Scientist: A lone tryptophan sits in the site on our target, the HicB-like antitoxin of toxin-antitoxin system domain-containing protein from the Terrabacteria group.

The target sequence is: MEEADRKPLNYYLGLEYPFVVVAHPDGDYVISFPDLPGCMTQVESLAEVGPMAEEARNLWIETAYDHGIAIPPPSYPEEYSGKFNLRLPRSLHRSLAESAERNGVSLNQYVVMLLSRGDVQARMEHQMDRLEDKIDAIHERFPYHVTGVPTSS

The starting minibinder, of 91 residues, is: MEEVIEELREALEMLKEALEEKDAKAITRVLRRLEEVMSEVDESGDRPELKQMLERLIIQVGILLKSGSFDEMEVEIIYEAIEELEEYLDQ

Backbone model:
Amino acid sequence: MEEADRKPLNYYLGLEYPFVVVAHPDGDYVISFPDLPGCMTQVESLAEVGPMAEEARNLWIETAYDHGIAIPPPSYPEEYSGKFNLRLPRSLHRSLAESAERNGVSLNQYVVMLLSRGDVQARMEHQMDRLEDKIDAIHERFPYHVTGVPTSS
Amino acid sequence: MEEVIEELREALEMLKEALEEKDAKAITRVLRRLEEVMSEVDESGDRPELKQMLERLIIQVGILLKSGSFDEMEVEIIYEAIEELEEYLDQ
């Protein structure tokens, strides 16, 4: 029978699901998705976490979809409801509203797009800064000076 | 409902045997039986936990068939889902 509430597969593949990574003493990393029961995988390196989390999530979603099983929505902490109040200078508010109209979207949609782009850019800049800090910490020679637990003798 | 539960017990035993033999065709047949059991459980409407456990098992078996690797972790997840169902059925 048809399910009137069912979205296209690509809708579900586009949802962002949080996942948990647990490092085990054996050196492996177990990835699990709290919102997708039984969606788990295991990798041997941190570099594999991102790609394998995406693969596991997609496979779970595709499989549930193919079998007509409801796909739960992602859960977010309550304090991150996706709603907050923003105060803007009046001139900026007008500029954004005019730009949204030119782009054929609501003001809210336009602002979400700009925030998403800006957040991605800021996170990429932060990652570059972290890389520079890691390089500097390596040159300092001691994990203790970098804050970790000393590993040698 | 006792007949459906007995069908489920038989399907779980068939699944364990098919997993040990890595018999993808047998696993596919069991998956279809599990879907039939789930449909019958869904029609009764009184067992939401059983329905959820069946759904989890069906998804995990479907993942195994799509991957085709019989990876140790994938198989272990299925055995854990089977044990959860068996414990439920023994109450």

What covers that tryptophan?

Colleague: Binder I59 and I63, on helix 3, rest against target W60, with helices 2 and 4 adding contacts on either side. Every structure and binding effect here is computed, not measured.

Scientist: The first round makes Q60→N in helix 3 and I77→L in helix 4. Binder Q60 hydrogen-bonds to the backbone of target G38, and I77 lies against target M40. What happens?

Colleague: Predicted binding is reduced. L77 still meets M40, but N60 only grazes G38. The shorter amide probably cannot reach the backbone, though the leucine may contribute.

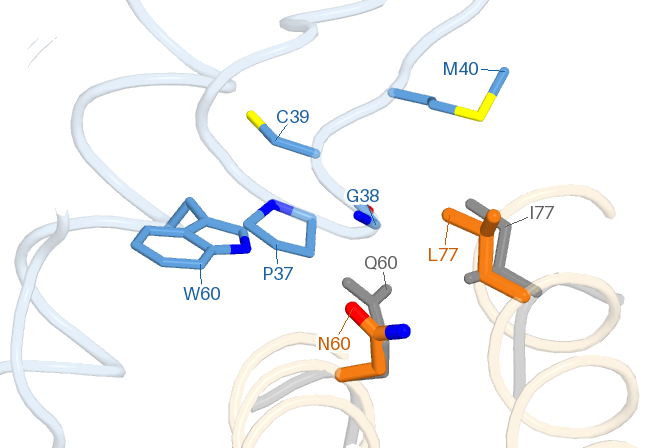
Q60→N and I77→L near target G38, M40 and W60, with old side chains gray, new ones orange and target residues blue. Only one of the repeated predictions is pictured each time, with dashes for its possible hydrogen bonds; the text counts only contacts that most of the models share.

Scientist: Next come E7→K, E35→D and M73→L. E7 has no steady target contact, E35 on helix 2 hydrogen-bonds to target H67, and M73 on helix 4 covers target V30, M40, T41 and Q42.

Colleague: Predicted binding is essentially unchanged, so the start remains the current lead. D35 keeps the hydrogen bond, while L73 reaches only M40 and T41. Binder R56 and I59 lose touch with target P37 and T63, respectively, at no evident net cost.

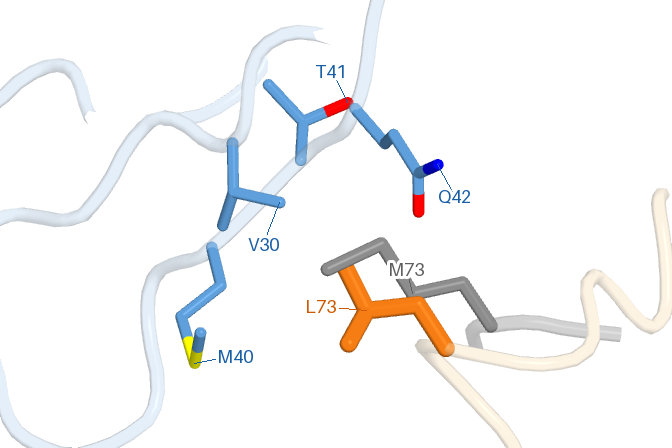
M73→L beside target V30, M40, T41 and Q42.

Scientist: What about E55→D, I58→R and G62→M along helix 3? E55 touches target I69, I58 leans on target H67 and I69, and G62 skims target T63 and H67.

Colleague: The modelled interface deteriorates sharply. M62 settles against T63 and H67, but R58 retains only I69, and binder L31 and E35 also lose H67. Added bulk and charge may disturb the fit around that histidine.

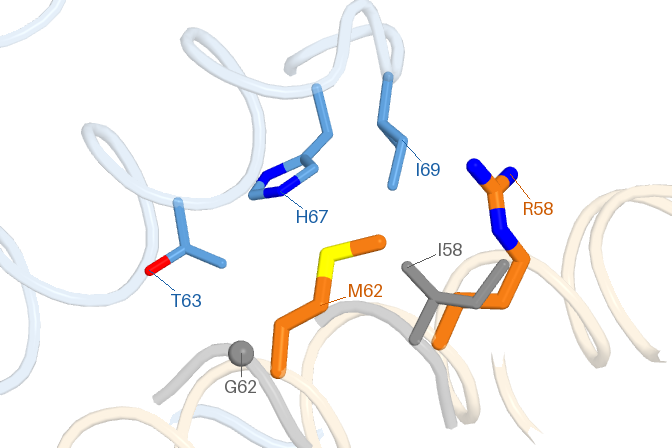
I58→R and G62→M with target T63, H67 and I69.

Scientist: Another round combines E55→N and I58→K, both beside target I69, with I63→V, where the isoleucine contacts target L59, W60 and T63.

Colleague: That is a much poorer predicted binder. N55 stays on I69, V63 falls short of W60, and binder K58 and L31 miss target H67. Putting a charge in place of hydrophobic I58 is a plausible cause, but it is not isolated.

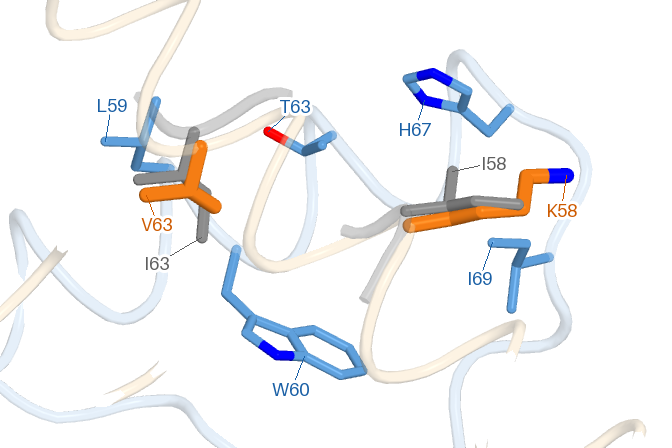
I63→V and I58→K with target L59, W60, H67 and I69.

Scientist: And R56→V with K66→R? R56 rests on target P37, while K66 touches target L59 and forms a salt bridge with target D66.

Colleague: The modelled interface deteriorates. R66 keeps those partners, reaches target E62 and hydrogen-bonds to target T63, whereas V56 scarcely meets P37. Uncovering the proline may outweigh the additions, or arginine may bring its own cost.

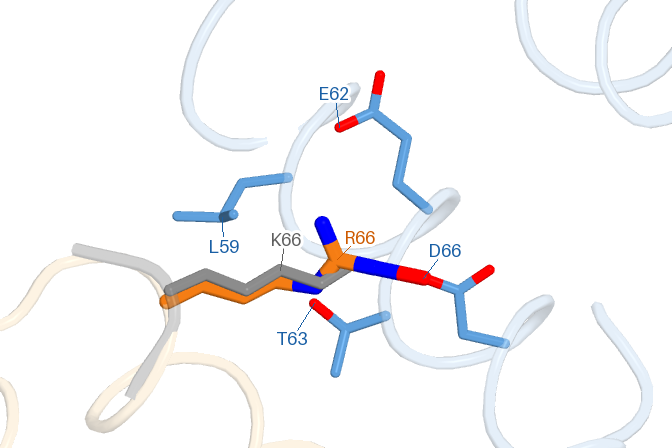
K66→R among target L59, E62, T63 and D66.

Scientist: I58→Q and G62→S put polar groups where isoleucine presses on target H67 and glycine brushes it. How does that fare?

Colleague: It gives a poorer predicted binder. Both new side chains hydrogen-bond to H67, but binder L31 and E35 lose it, and Q58 leaves target I69. The new bonds apparently do not repay the lost contacts.

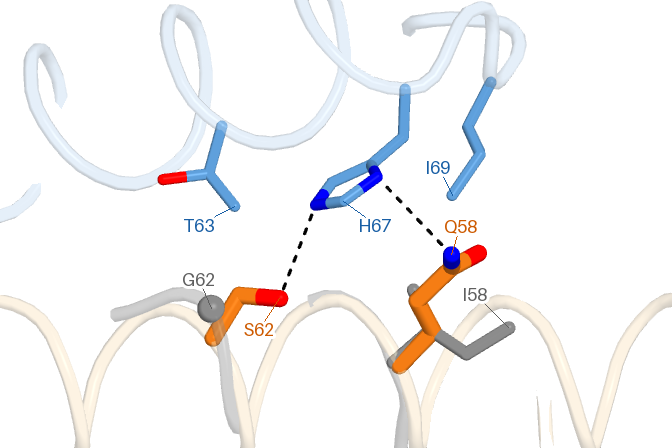
I58→Q and G62→S near target T63, H67 and I69.

Scientist: What follows from E55→Q and R56→E, whose original side chains lie on target I69 and P37, respectively?

Colleague: Predicted binding is reduced. Both contacts persist, so they do not explain it. The charge reversal at binder position 56 might be unwelcome on this acidic target.

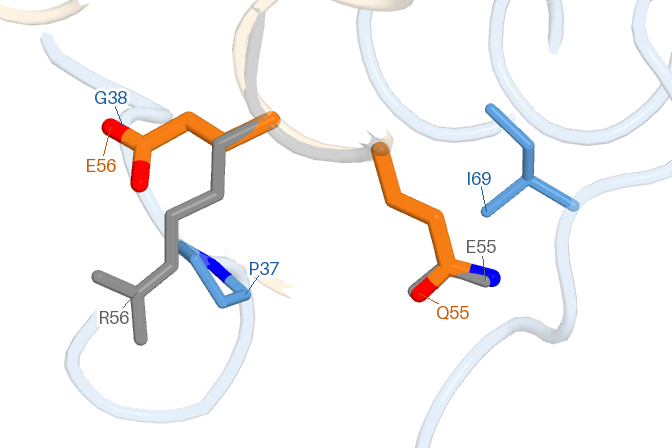
R56→E and E55→Q near target P37, G38 and I69, with the old binder laid onto the new pose.

Scientist: Then there is E55→R, next to target I69, with Q60→L, at the hydrogen bond to target G38.

Colleague: Predicted binding is greatly reduced, and no reliable bound arrangement emerges. Leucine's side chain cannot make that bond, which may matter, but there are no trustworthy contacts to check.

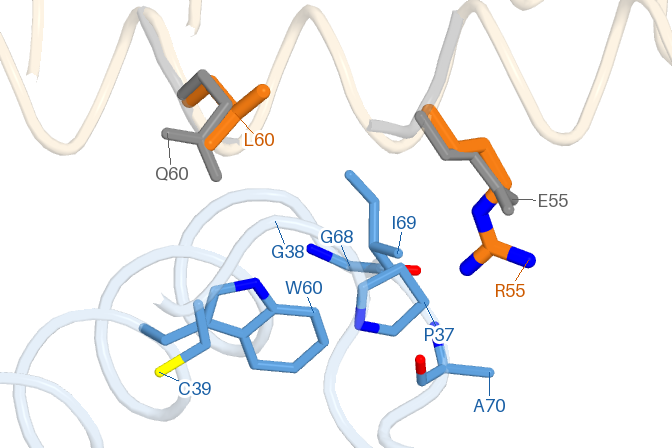
Q60→L and E55→R laid onto the earlier pose, near target G38, W60 and I69.

Scientist: How about E35→N, I63→V and I77→H? The old residues meet target H67, the W60 patch and target M40, in that order.

Colleague: This variant is a far poorer predicted binder, with no dependable placement. Altering contacts on three helices together may remove too much support.

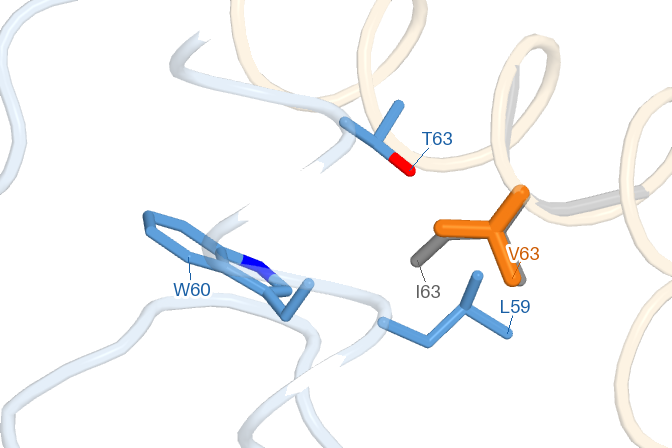
I63→V laid onto the earlier pose, beside target L59, W60 and T63.

Scientist: M73→L returns, at the contact with the target strand around M40, now with D42→K and A81→M. Neither D42 nor A81 has a steady target partner.

Colleague: Predicted binding is improved, and all three changes enter the current lead. L73 sits on target M40 and T41, K42 brushes target G68, and M81 grazes target G38. Such light contacts explain little, although a more positive binder may suit the acidic target.

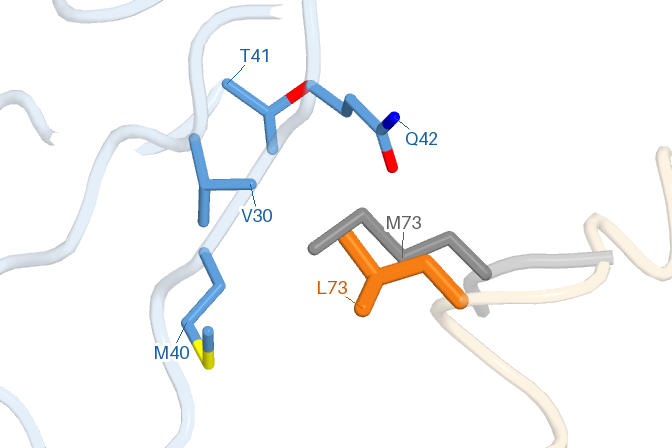
M73→L against target V30, M40, T41 and Q42.

Scientist: On that design come I59→V, G62→S and K66→R. I59 nestles among target W60, T63, A64 and I69, G62 skims target H67, and K66 pairs with target D66.

Colleague: Against the current lead, the modelled interface deteriorates. V59 keeps its neighbors, and S62 and R66 hydrogen-bond to target H67 and T63, respectively. However, binder L31 loses H67 and I58 loses I69, suggesting looser hydrophobic packing.

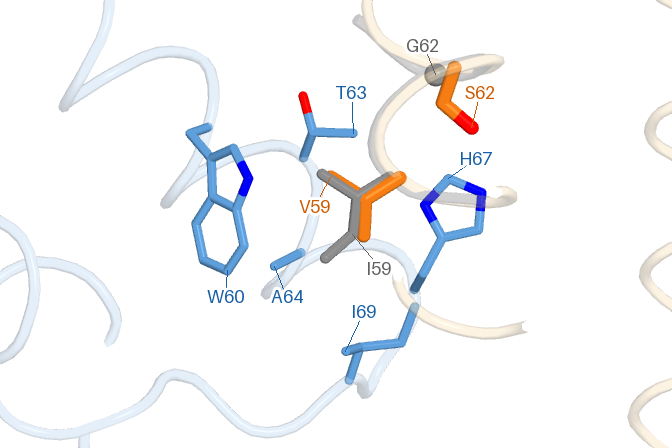
I59→V and G62→S with target W60, T63, A64, H67 and I69.

Scientist: What do E55→Y and Q60→R do, replacing the residues on target I69 and G38?

Colleague: They make a much poorer predicted binder whose position on the target is uncertain. Arginine may fit badly where glutamine meets the backbone, but the tyrosine could also be responsible.

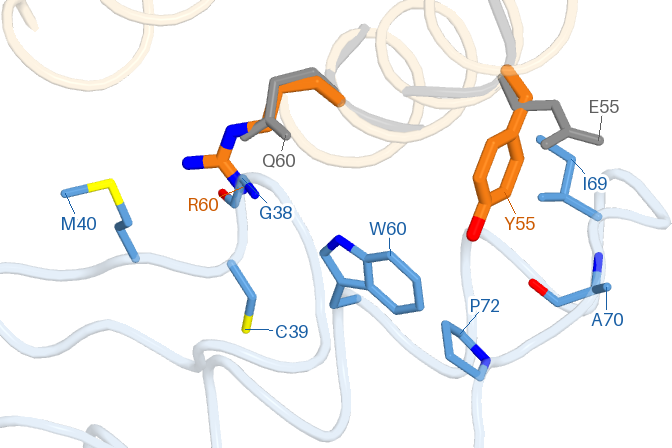
Q60→R and E55→Y laid onto the earlier pose, near target G38, M40, W60 and I69.

Scientist: Consider I58→L and I63→T. The first isoleucine lies on target H67 and I69, the second on target L59, W60 and T63.

Colleague: Here predicted binding is reduced. L58 makes only glancing contacts, the new threonine misses W60, and binder L31 loses H67. Side-chain shape probably matters alongside hydrophobicity.

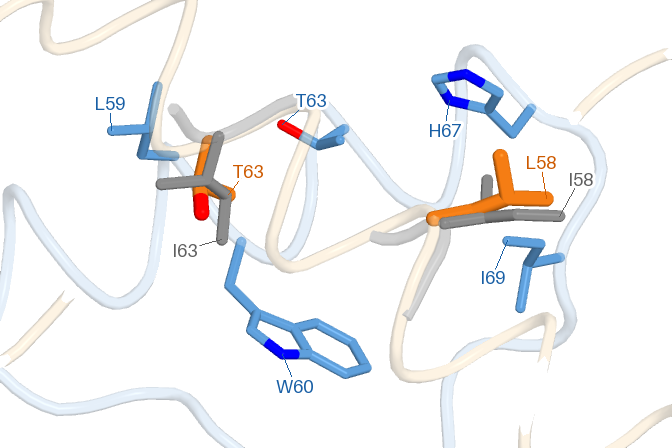
I63→T and I58→L with target L59, W60, T63, H67 and I69.

Scientist: And E74→Q with E80→S, on helix 4? Neither glutamate touches the target consistently.

Colleague: The modelled interface improves, and both changes join the current lead. Q74 hydrogen-bonds to the backbone of target M40, while S80 has no steady partner. The new bond, the loss of negative charge, or both could account for it.

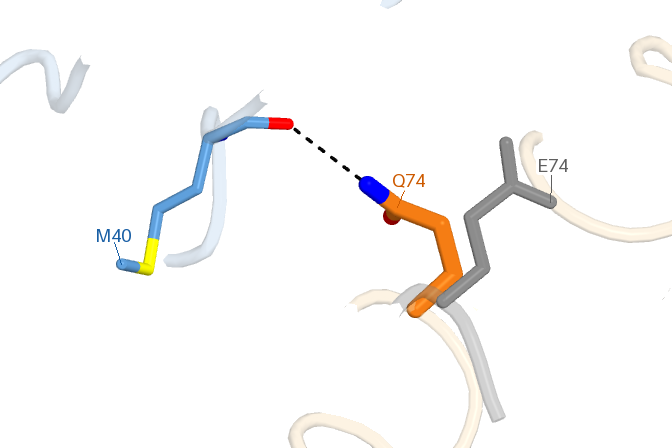
E74→Q beside target M40.

Scientist: Now I59→T, K66→R and L73→Y, replacing residues that meet the target's W60 patch, D66 and M40, respectively.

Colleague: Predicted binding is severely reduced, leaving no credible pose to inspect. A hydroxyl in the hydrophobic center or a bulky ring against the strand might be the cause, and R66 cannot be excluded.

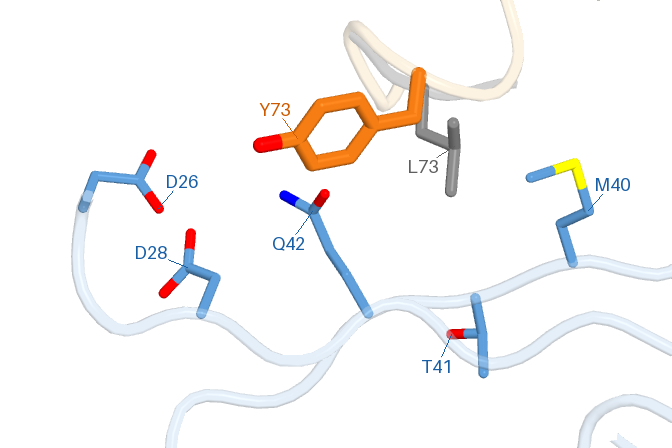
L73→Y laid onto the earlier pose, near target D26, D28, M40, T41 and Q42.

Scientist: What of E35→D with I63→V? E35 hydrogen-bonds to target H67, and I63 reaches target L59, W60 and T63.

Colleague: Predicted binding holds about level, and the current lead stays. D35 preserves the bond, while V63 loses W60 but keeps the others. This tolerance suggests that the earlier losses involving V63 owe much to the accompanying changes.

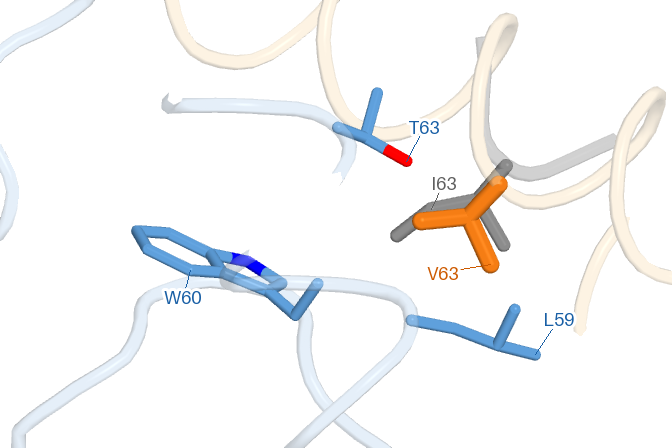
I63→V beside target L59, W60 and T63.

Scientist: Which design comes out best overall?

Colleague: The one carrying D42→K, M73→L, E74→Q, E80→S and A81→M. It is a far better predicted binder than the start, with a confidently modelled interface.

Its sequence is: MEEVIEELREALEMLKEALEEKDAKAITRVLRRLEEVMSEVKESGDRPELKQMLERLIIQVGILLKSGSFDELQVEIIYSMIEELEEYLDQ

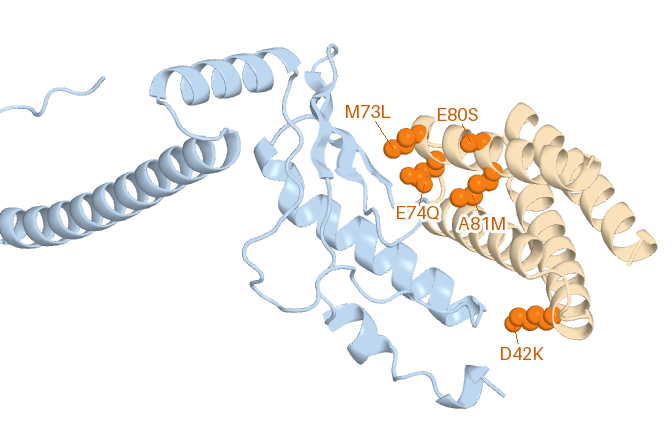
The final complex, with the target pale blue, the binder pale orange and side chains that differ from the start as orange spheres.

Scientist: So what does this target want from a binder?

Colleague: The predictions favor a hydrophobic center on helix 3, with I58 against target H67 and I69, I59 against target W60, and isoleucine or valine at 63. Nearby, they favor keeping binder G62 small, E55 on target I69, R56 on target P37 and K66 paired with target D66. Binder L73 and I77 supply aliphatic cover for target M40.

Around that center, they favor an acid at binder position 35 for target H67, glutamines at 60 and 74 for the backbone of target G38 and M40, and perhaps less negative charge at the rim. Because the changes come in groups, each preference is an inference. On that evidence, avoid polar or charged residues at binder positions 58 and 59, replacing Q60, bulky side chains at 62, an aromatic ring at 73, and hydrogen bonds gained at the expense of hydrophobic packing.